# A helical minibinder against an actinomycete polyketide cyclase

The target is a polyketide cyclase from Actinomycetes, and the sequence shown may be one domain of it. Enzymes of this family help fold and cyclise polyketide chains. The binder is an 86-residue helical minibinder. Every structure and every outcome described here is computed, not measured, so whether any of these designs binds in reality is unknown.

Target sequence: MSSSTATATADGDTSARFDRAWDIGTPMTPLGYYPKYGPLPAVVEVRDQTGPWDATGQTRQLMLSDGGYVIEHLVRVDREAGLFVYELSDFQKLFGRLVSGARAEWEYRATNTGTHVRWTYTFFARPGAGLLLEAIVRFAWAPYMRKVLPGILAEIDRHA

Starting design: MDELERREREFALEIAREILESGDFSEDEAQYLIFLGLMNGSEELFEEALAFLERRAPEEARFYREAYERMREDYEEFLEERRRRQ

Computed backbone of the complex, before any changes:
Amino acid sequence: MSSSTATATADGDTSARFDRAWDIGTPMTPLGYYPKYGPLPAVVEVRDQTGPWDATGQTRQLMLSDGGYVIEHLVRVDREAGLFVYELSDFQKLFGRLVSGARAEWEYRATNTGTHVRWTYTFFARPGAGLLLEAIVRFAWAPYMRKVLPGILAEIDRHA
Amino acid sequence: MDELERREREFALEIAREILESGDFSEDEAQYLIFLGLMNGSEELFEEALAFLERRAPEEARFYREAYERMREDYEEFLEERRRRQ
């Protein structure tokens, strides 16, 4: 049985100091920051969020422009380590046939001029789906992250 | 082509066959078929899926048409890199 993953990372900086970057960025709504991009659907609605998105165990459902959805589950909110981690499950439509789940990690690290943010996404392939998933991650998801992250950093800068 | 890669291609082609046999596929499914055309070097599949997309979402179709050659070159490099991990 093959067990494969596909991973993408994006990096960027905000001039906001660590405390402000963390407080603005980690609970930030995805609405308006995750547009449609090639085969990747937009986030169009957040449903059933079980808290302000600041503690392990909170969940929410993200509705997507293709009619599907995904469930997010906060699994680590660690301000001292600068780590904010969630797992994704219940992918729908075609993508749901490729992945059994995903894990996303945001790392905030103080710098001399503000805060460095690293965003890492790891998708877990269903048996047989590794090649296609790796291709989609390489040629769609990774560029998407590089498009999305600057918008999020700009929002942090605007409110800092 | 090793046995794992062959099985993975068969998996992707099976999904593509299901989409094509439906007789009417979504914009998202058309973009999936575009990726399959790129993966298999099938200009025919690429053009068919792109023609469908052009009728429904011309701006997105133009994106793929303008980027095709670069995506093909990058995909071949990606395959070489992946095979070296085997």

## The site on the target

The site combines two helical stretches with nearby loops. One helix presents Leu94, Arg97 and Leu98. The other runs from Ala129 to Phe139 and offers a largely greasy surface (Leu131, Leu132, Ala135, Ile136, Phe139) edged by the charged Glu134 and Arg138. The loops contribute Lys36, Gly38, Pro39, Leu40, Pro41, Ser65, Asp66 and Gly128.

In the starting model, binder helices 1, 2 and 4 cover this surface. Phe11, Ile19, Tyr32, Phe35, Met39 and Phe78 supply nonpolar contact, while Glu18, Asp28, Glu60, Glu81, Arg82 and Arg85 form salt bridges around it. This design is the first reference.

## The charged rim and Phe78

Trial 1 combines four substitutions, p.Glu18Asp/p.Glu60Ala/p.Phe78Trp/p.Arg82Val. The variant ranks far worse, and the reference stands. In the reference, binder Glu18 pairs with target Arg97, Glu60 with Lys36 and Arg82 with Glu134, while Phe78 lies against Leu131, Glu134, Ala135, Arg138 and Phe139. The model offers no reliable placement for the variant, so the loss cannot be assigned to any one substitution.

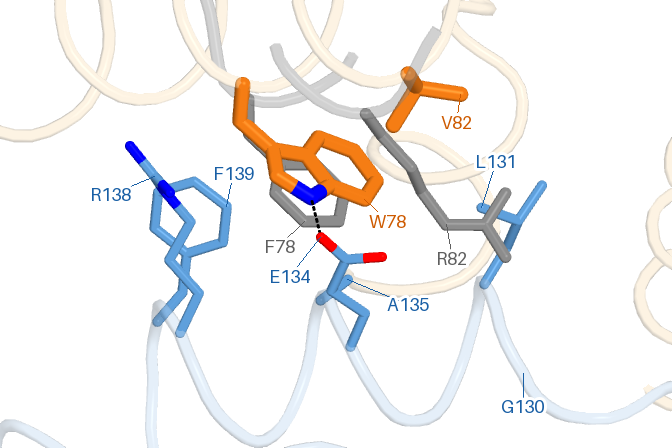
Close-up of p.Phe78Trp and p.Arg82Val, with the old side chains gray, the new ones orange and target residues including Leu131, Glu134 and Phe139 blue. Only one of the repeated predictions is pictured each time, with dashes for its possible hydrogen bonds; the text goes by what most predictions agree on, which may be fewer bonds.

Trial 2 tests p.Gln31Ala on helix 2. It is predicted to be neutral and is not carried forward. Gln31 touches the target's Pro39, and the smaller alanine still does. The likely reason for the small effect is that this contact needs little more than a nonpolar surface, which alanine retains.

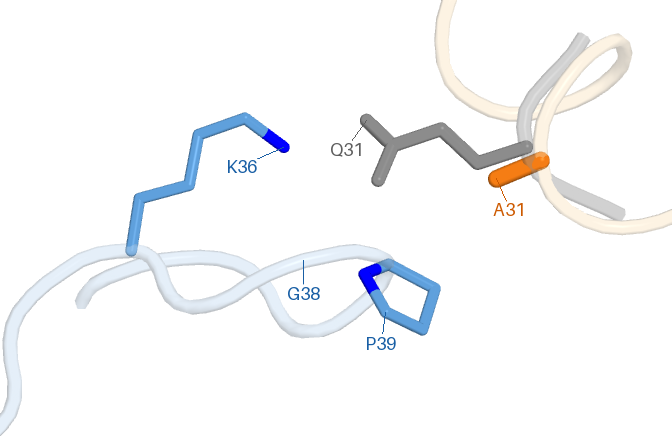
Close-up of p.Gln31Ala near target residues Lys36, Gly38 and Pro39.

In trial 3, p.Glu18Arg reverses a charge on helix 1, and the variant ranks lower than the reference, which is kept. Glu18 forms a salt bridge with target Arg97; the new arginine instead sets a positive charge near another positive charge. Repulsion in place of attraction is a plausible cause.

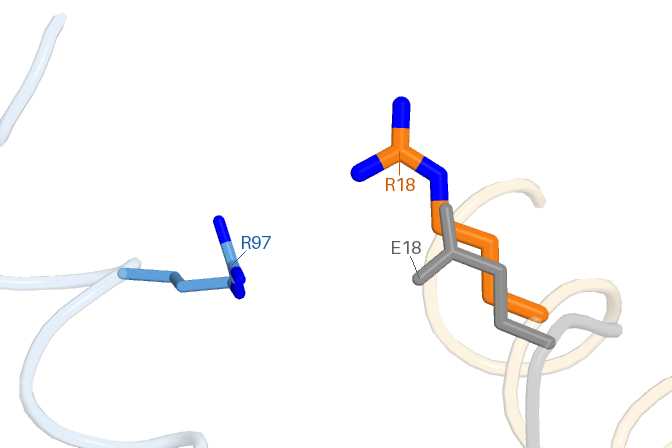
Close-up of p.Glu18Arg beside target residue Arg97.

Trial 4 joins p.Leu4Ile/p.Glu5Asp/p.Glu8Ala/p.Phe78Met. This set is predicted to be strongly deleterious, so the reference is unchanged. Positions 4 and 5 make little contact in either version. At position 8, the glutamate's side chain hydrogen-bonds to the backbone of target Leu131 and the residue also touches Gly128 and Gly130; alanine keeps only the contact with Leu131. Met78 retains most of the phenylalanine's neighbours but loses Phe139. The loss of polar and aromatic contact may both matter, though the trial does not separate them.

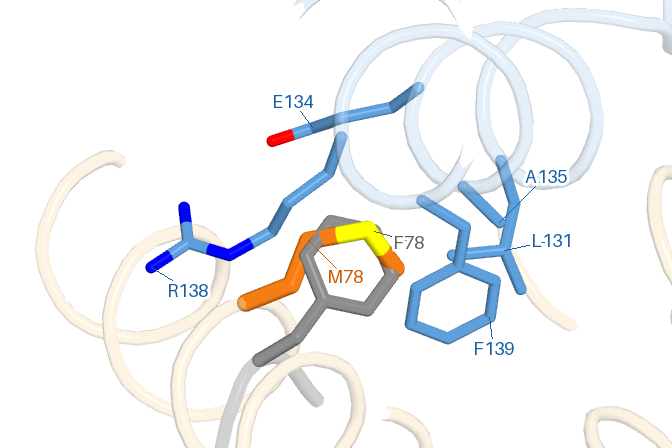
Close-up of p.Phe78Met with target residues Leu131, Glu134, Ala135, Arg138 and Phe139.

## The middle of helix 1 and the edge of helix 4

Trial 5 replaces a helix 1 residue, p.Ile15Tyr, and the variant ranks far worse than the reference, which remains in place. Ile15 sits only loosely near target Leu94, Arg97 and Leu98. Tyrosine appears to do more, touching Leu94, Arg97 and Leu132 and hydrogen-bonding to the backbone of Leu94. These added contacts do not explain the result; the extra bulk may carry a cost that they do not show.

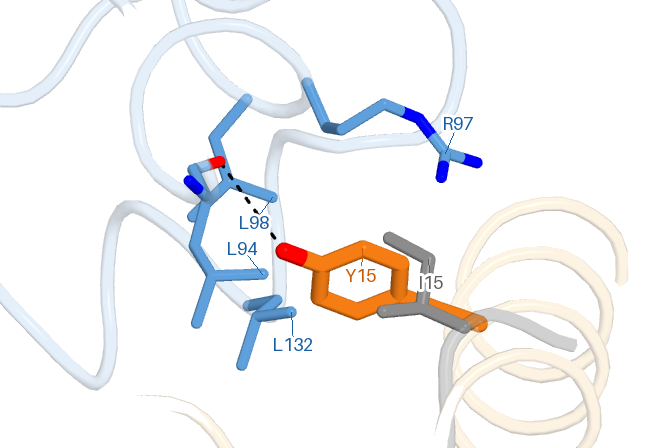
Close-up of p.Ile15Tyr with target residues Leu94, Arg97, Leu98 and Leu132.

Trial 6 makes p.Asp74Met on helix 4. The substitution is predicted to be harmless but brings no gain, and the reference does not change. Both side chains touch target Phe139. Elsewhere, Ala12 gains contact with Leu132, while Gln31 loses Pro39 and Glu60 loses its salt bridge with Lys36. These shifts may offset one another.

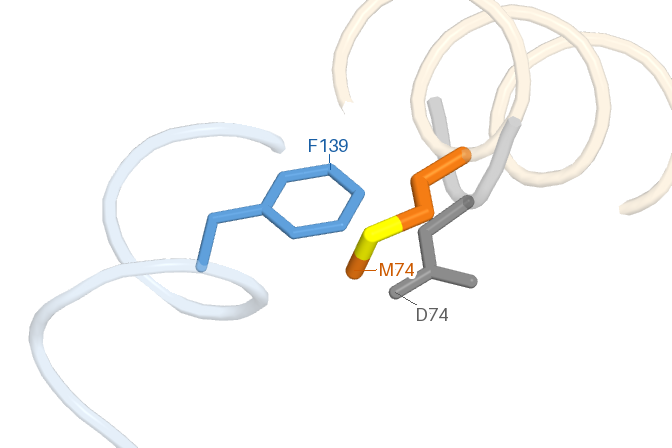
Close-up of p.Asp74Met beside target residue Phe139.

Trial 7 introduces p.Phe63Glu, also on helix 4. It outperforms the reference in silico and becomes the new reference. Neither side chain has a steady contact with the target, so direct contact at this position does not account for the gain. Around it, Tyr32 now reaches target Ile136 and Phe35 reaches Ala140, while the Glu60–Lys36 salt bridge disappears. One possible reason is that a charged residue is better suited than phenylalanine to a position away from the interface.

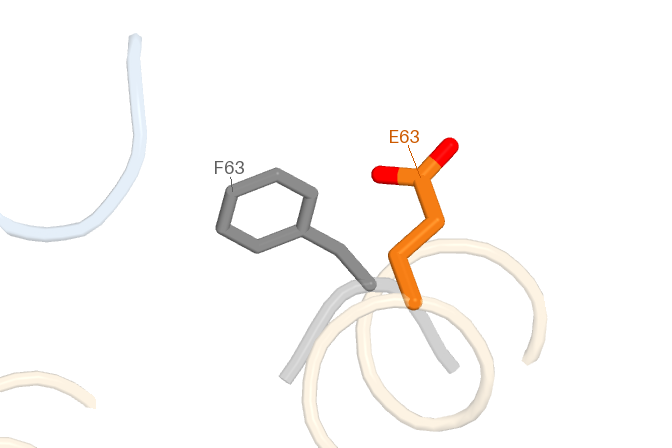
Close-up of p.Phe63Glu, with no target residue close enough to be drawn.

Trial 8 places an aromatic on helix 1 with p.Arg9Phe. It underperforms in silico, and the design carrying Glu63 stays as the reference. Arg9 only grazes target Leu131, whereas phenylalanine makes fuller contact with it. Phe35 loses Ala140 in the same model. Better contact with Leu131 evidently does not ensure a better ranking, and the contacts leave the decline largely unexplained.

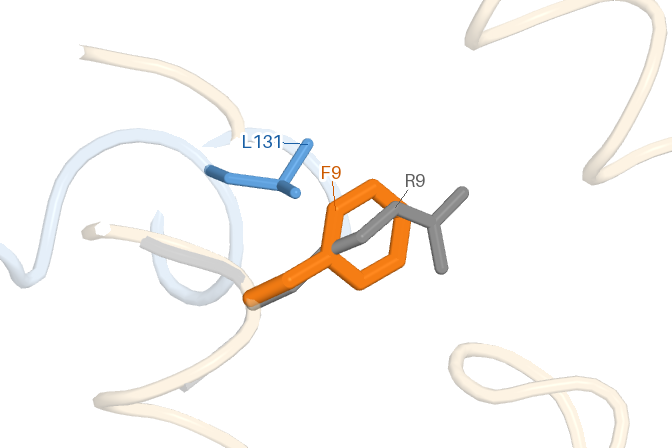
Close-up of p.Arg9Phe beside target residue Leu131.

## Away from the surface, and Phe11

Trial 9 pairs p.Ser22Arg on helix 1 with p.Ala49Gly on helix 3. The pair is predicted to be beneficial and is carried forward. Neither position touches the target before or after. Phe35 shifts, gaining target Leu132 and losing Pro39 and Ala140, but this does not clearly explain the improvement. Nor can the gain be divided between the two substitutions.

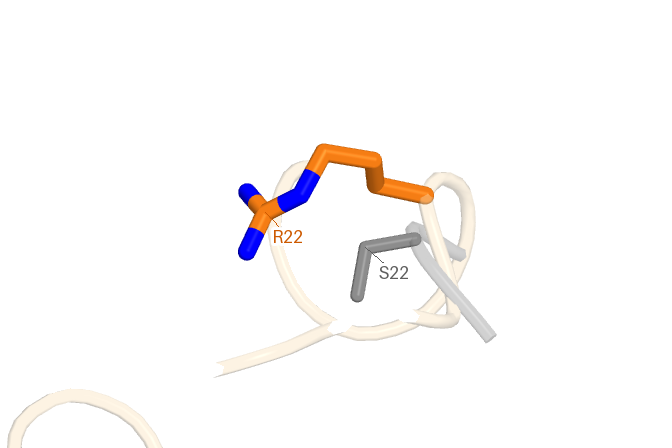
Close-up of p.Ser22Arg, with no target residue close enough to be drawn.

Trial 10 changes a single helix 1 residue, p.Phe11Asp. The prediction is strongly harmful, and the reference holds. Phe11 rests against target Leu98, Gly128 and Ala129, but aspartate comes only marginally close to Gly128. New contacts elsewhere, including a restored Glu60–Lys36 salt bridge, do not compensate. A small charged side chain is probably a poor replacement for an aromatic one on this nonpolar patch.

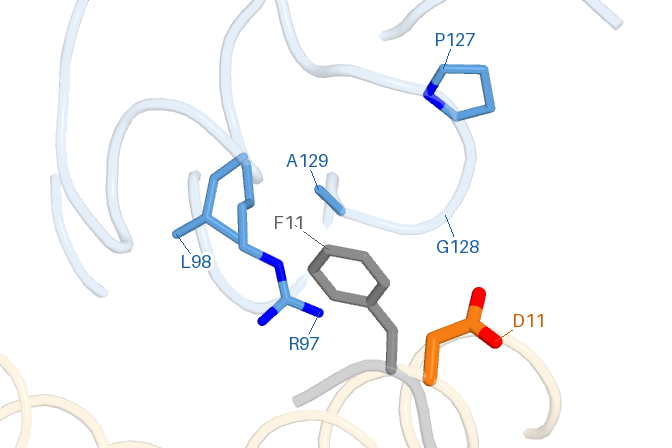
Close-up of p.Phe11Asp with target residues Arg97, Leu98, Pro127, Gly128 and Ala129.

## Helix 2 against the loops

Trial 11 brings together p.Asp28Glu/p.Gln31Ala/p.Tyr32Leu/p.Leu38Val. The variant ranks higher and becomes the reference. Asp28 pairs with target Lys36 but also lies close to the like-charged Asp66. The longer glutamate touches Lys36, Pro39 and Pro41 and hydrogen-bonds to Ser65. Ala31 keeps both Gly38 and Pro39; Leu32 keeps Leu94 but gives up Ile136; position 38 has no steady contact in either form. Relief from the acidic neighbour may contribute, but the gain belongs to the set. Gln31Ala alone, in the earlier background, is neutral.

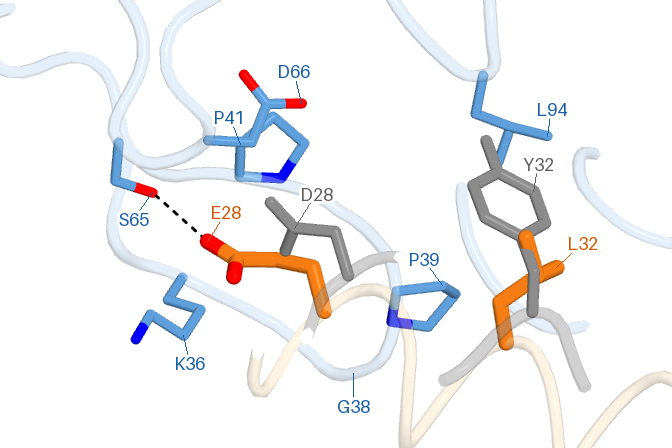
Close-up of p.Asp28Glu and p.Tyr32Leu with target residues including Lys36, Pro39, Ser65, Asp66 and Leu94.

Trial 12 tests p.Glu18Leu/p.Leu36Lys/p.Tyr64Lys/p.Leu79Asn, and this combination ranks far worse, leaving the reference as it was. It removes the Glu18 partner of target Arg97 and puts a charge where Leu36 meets Leu132. Tyr64 and Leu79 are only peripheral to the interface. Burying a lysine against leucine is likely unfavourable, but with no dependable modelled pose the four effects remain entangled.

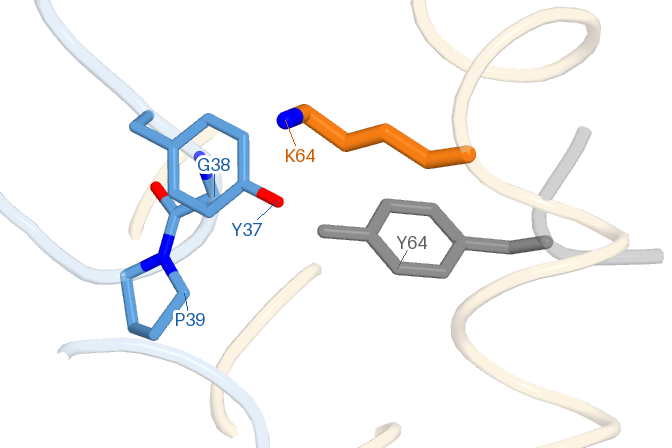
Close-up of p.Tyr64Lys laid onto the earlier design's pose, with target residues Tyr37, Gly38 and Pro39.

## The nonpolar core and its charged border

Trial 13 carries p.Ile15Asp/p.Leu32Val/p.Tyr64His/p.Phe78Glu. It is predicted to be severely deleterious, and the reference is retained. Ile15 touches target Arg97, Leu32 touches Leu94, and Phe78 covers a broad patch from Leu131 to Phe139. Again the variant has no trustworthy pose. Placing a charge at position 78, amid mostly nonpolar contacts, is a reasonable suspect but not an isolated cause.

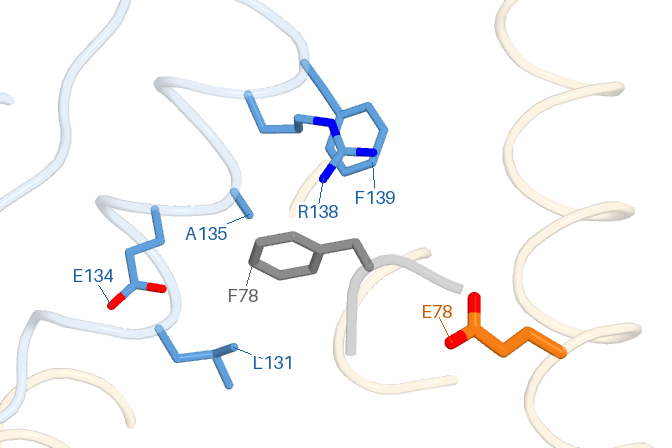
Close-up of p.Phe78Glu laid onto the earlier design's pose, with target residues Leu131, Glu134, Ala135, Arg138 and Phe139.

Trial 14 tries p.Glu8Trp/p.Phe35Met/p.Tyr75Ile/p.Glu81Tyr. The result ranks far worse, with no change of reference. Trp8 trades the glycines at 128 and 130 for Leu132, keeping Leu131. Met35 swaps Leu132, Ala135, Ile136 and Phe139 for Pro39 and Ala140. Ile75 gains firmer contact with Phe139, but Tyr81 loses the salt bridge that Glu81 makes with Arg138. Reduced contact with the nonpolar helix and lost charge pairing could both contribute.

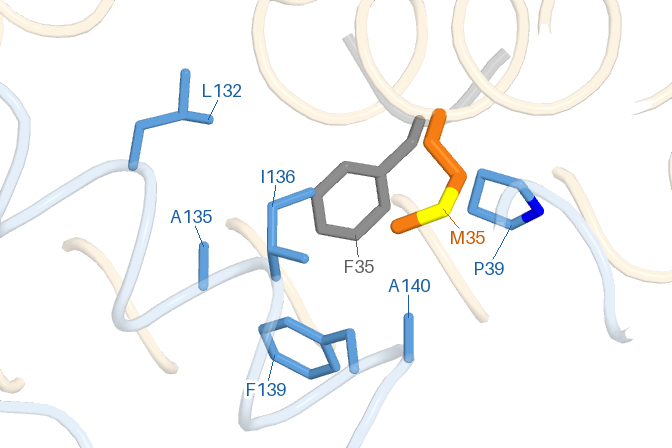
Close-up of p.Phe35Met with target residues Pro39, Leu132, Ala135, Ile136, Phe139 and Ala140.

Trial 15 combines p.Glu28Leu/p.Leu36Ile on helix 2. The pair is predicted to be harmful, so Glu28 and Leu36 remain. Leucine at 28 keeps only target Pro39, losing Lys36, Pro41 and the hydrogen bond to Ser65; position 36 touches Leu132 either way. The loss of polar interaction at 28 is the likelier explanation, though the two changes were not tested separately.

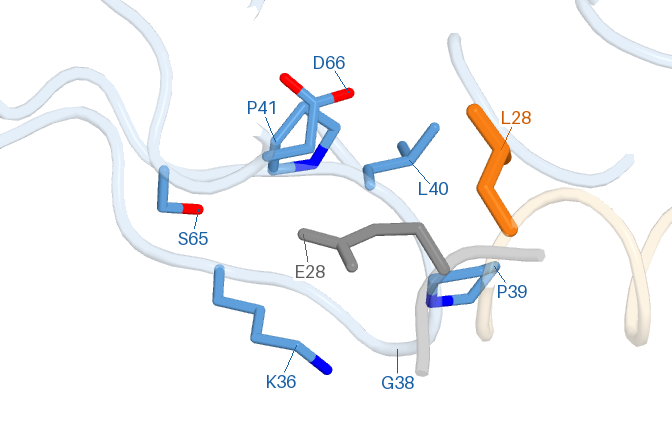
Close-up of p.Glu28Leu with target residues including Lys36, Pro39, Pro41, Ser65 and Asp66.

Trial 16 alters four charged residues through p.Glu27Gln/p.Glu28Lys/p.Glu81Met/p.Arg82Met. Its ranking falls far below that of the reference, which is kept. The reference pairs Glu27 with target Lys36, Glu81 with Arg138 and Arg82 with Glu134. The substitutions remove these charges, and Lys28 adds a positive one near Lys36. Weakened charge matching is a probable factor, but the pose is too uncertain to rank the individual contributions.

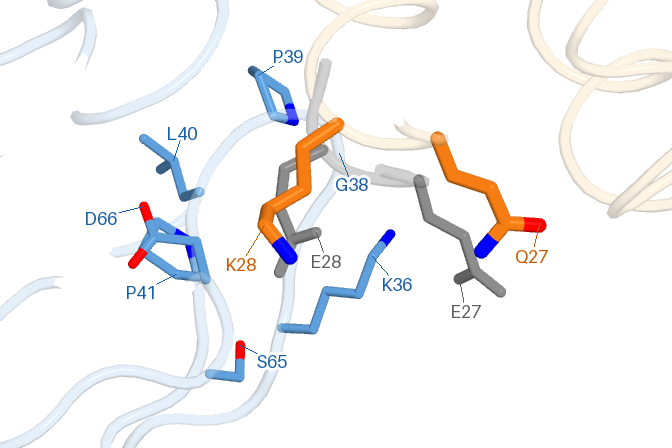
Close-up of p.Glu27Gln and p.Glu28Lys with target residues including Lys36, Pro39, Pro41, Ser65 and Asp66.

Trial 17 isolates position 78 with p.Phe78Asn. The variant ranks worse, and the reference is unaltered. Asparagine hydrogen-bonds to target Arg138 but loses Leu131, Glu134, Ala135 and Phe139. Glu8 gains hydrogen bonds to the backbone of Gly130 and Leu131, yet Glu28 loses Pro41 and Ser65. A small polar side chain probably cannot replace the broad nonpolar contact of phenylalanine.

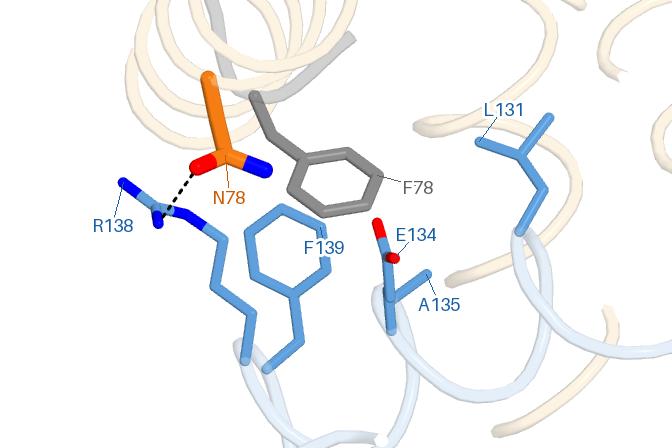
Close-up of p.Phe78Asn with target residues Leu131, Glu134, Ala135, Arg138 and Phe139.

Trial 18 introduces charge at two aromatic positions, p.Phe35Arg/p.Phe78Glu. The double variant is predicted to be strongly harmful, and the reference stays. Both phenylalanines meet the target's Leu131–Phe139 helix, sharing Ala135 and Phe139. No confident placement survives the change. Charges facing this largely nonpolar surface are a likely reason, although the two positions cannot be judged separately.

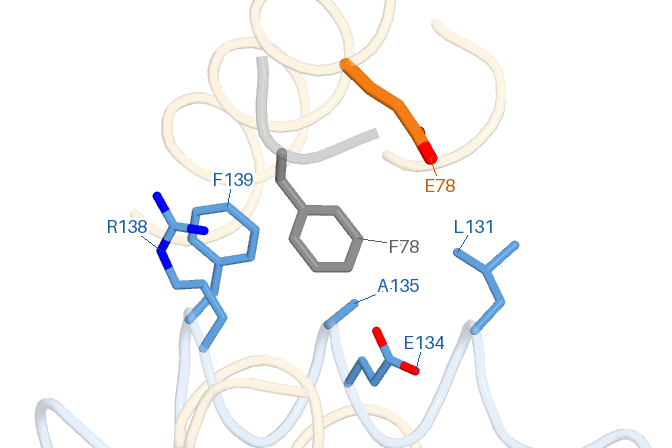
Close-up of p.Phe78Glu laid onto the earlier design's pose, with target residues Leu131, Glu134, Ala135, Arg138 and Phe139.

## The best design

The overall best is the reference set in trial 11. Relative to the start it carries p.Ser22Arg/p.Asp28Glu/p.Gln31Ala/p.Tyr32Leu/p.Leu38Val/p.Ala49Gly/p.Phe63Glu. It ranks far better than the starting design, and its modelled interface is confident.

Final design: MDELERREREFALEIAREILERGDFSEEEAALLIFLGVMNGSEELFEEGLAFLERRAPEEAREYREAYERMREDYEEFLEERRRRQ

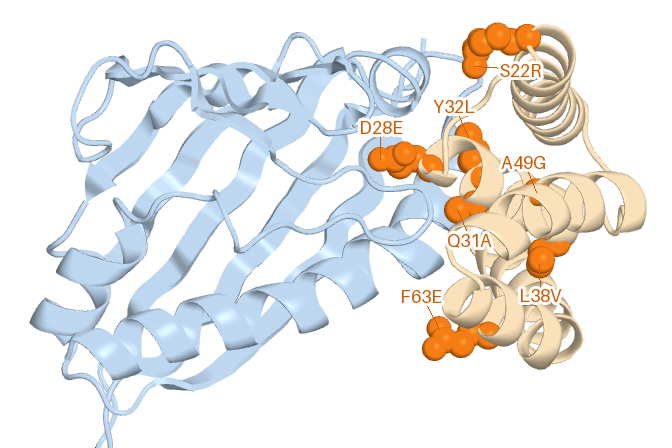
The whole final complex, with the target pale blue, the binder pale orange and the side chains that differ from the start shown as orange spheres.

## What this target wants from a binder

The predictions favor a nonpolar centre bordered by matched charges. Phe11 and Phe78 have the clearest support: replacing either alone with a small polar or charged residue ranks worse, and every combination that alters Phe78 also fails. Phe35 appears to need a large nonpolar side chain too, but its evidence comes only from combinations. Ile15 is best left alone, since tyrosine ranks far worse despite added contacts.

At the border, an acid at position 18 suits target Arg97, and glutamate is the best-supported length. Glutamate at 28 fits the loop containing Lys36 and Ser65, while leucine and lysine there appear only in losing combinations. Glu8, Glu27, Glu81 and Arg82 also look worth keeping, with the same reservation. The Glu60–Lys36 salt bridge seems dispensable, because two improved designs lack it.

Positions 31 and 74 tolerate change, and a small alanine is enough beside Pro39. Changes away from the target can matter as well, as Glu63 and the Arg22/Gly49 pair suggest. What to avoid is charge facing the Leu131–Phe139 helix, a positive charge near Arg97, and the assumption that more contacts mean a better design.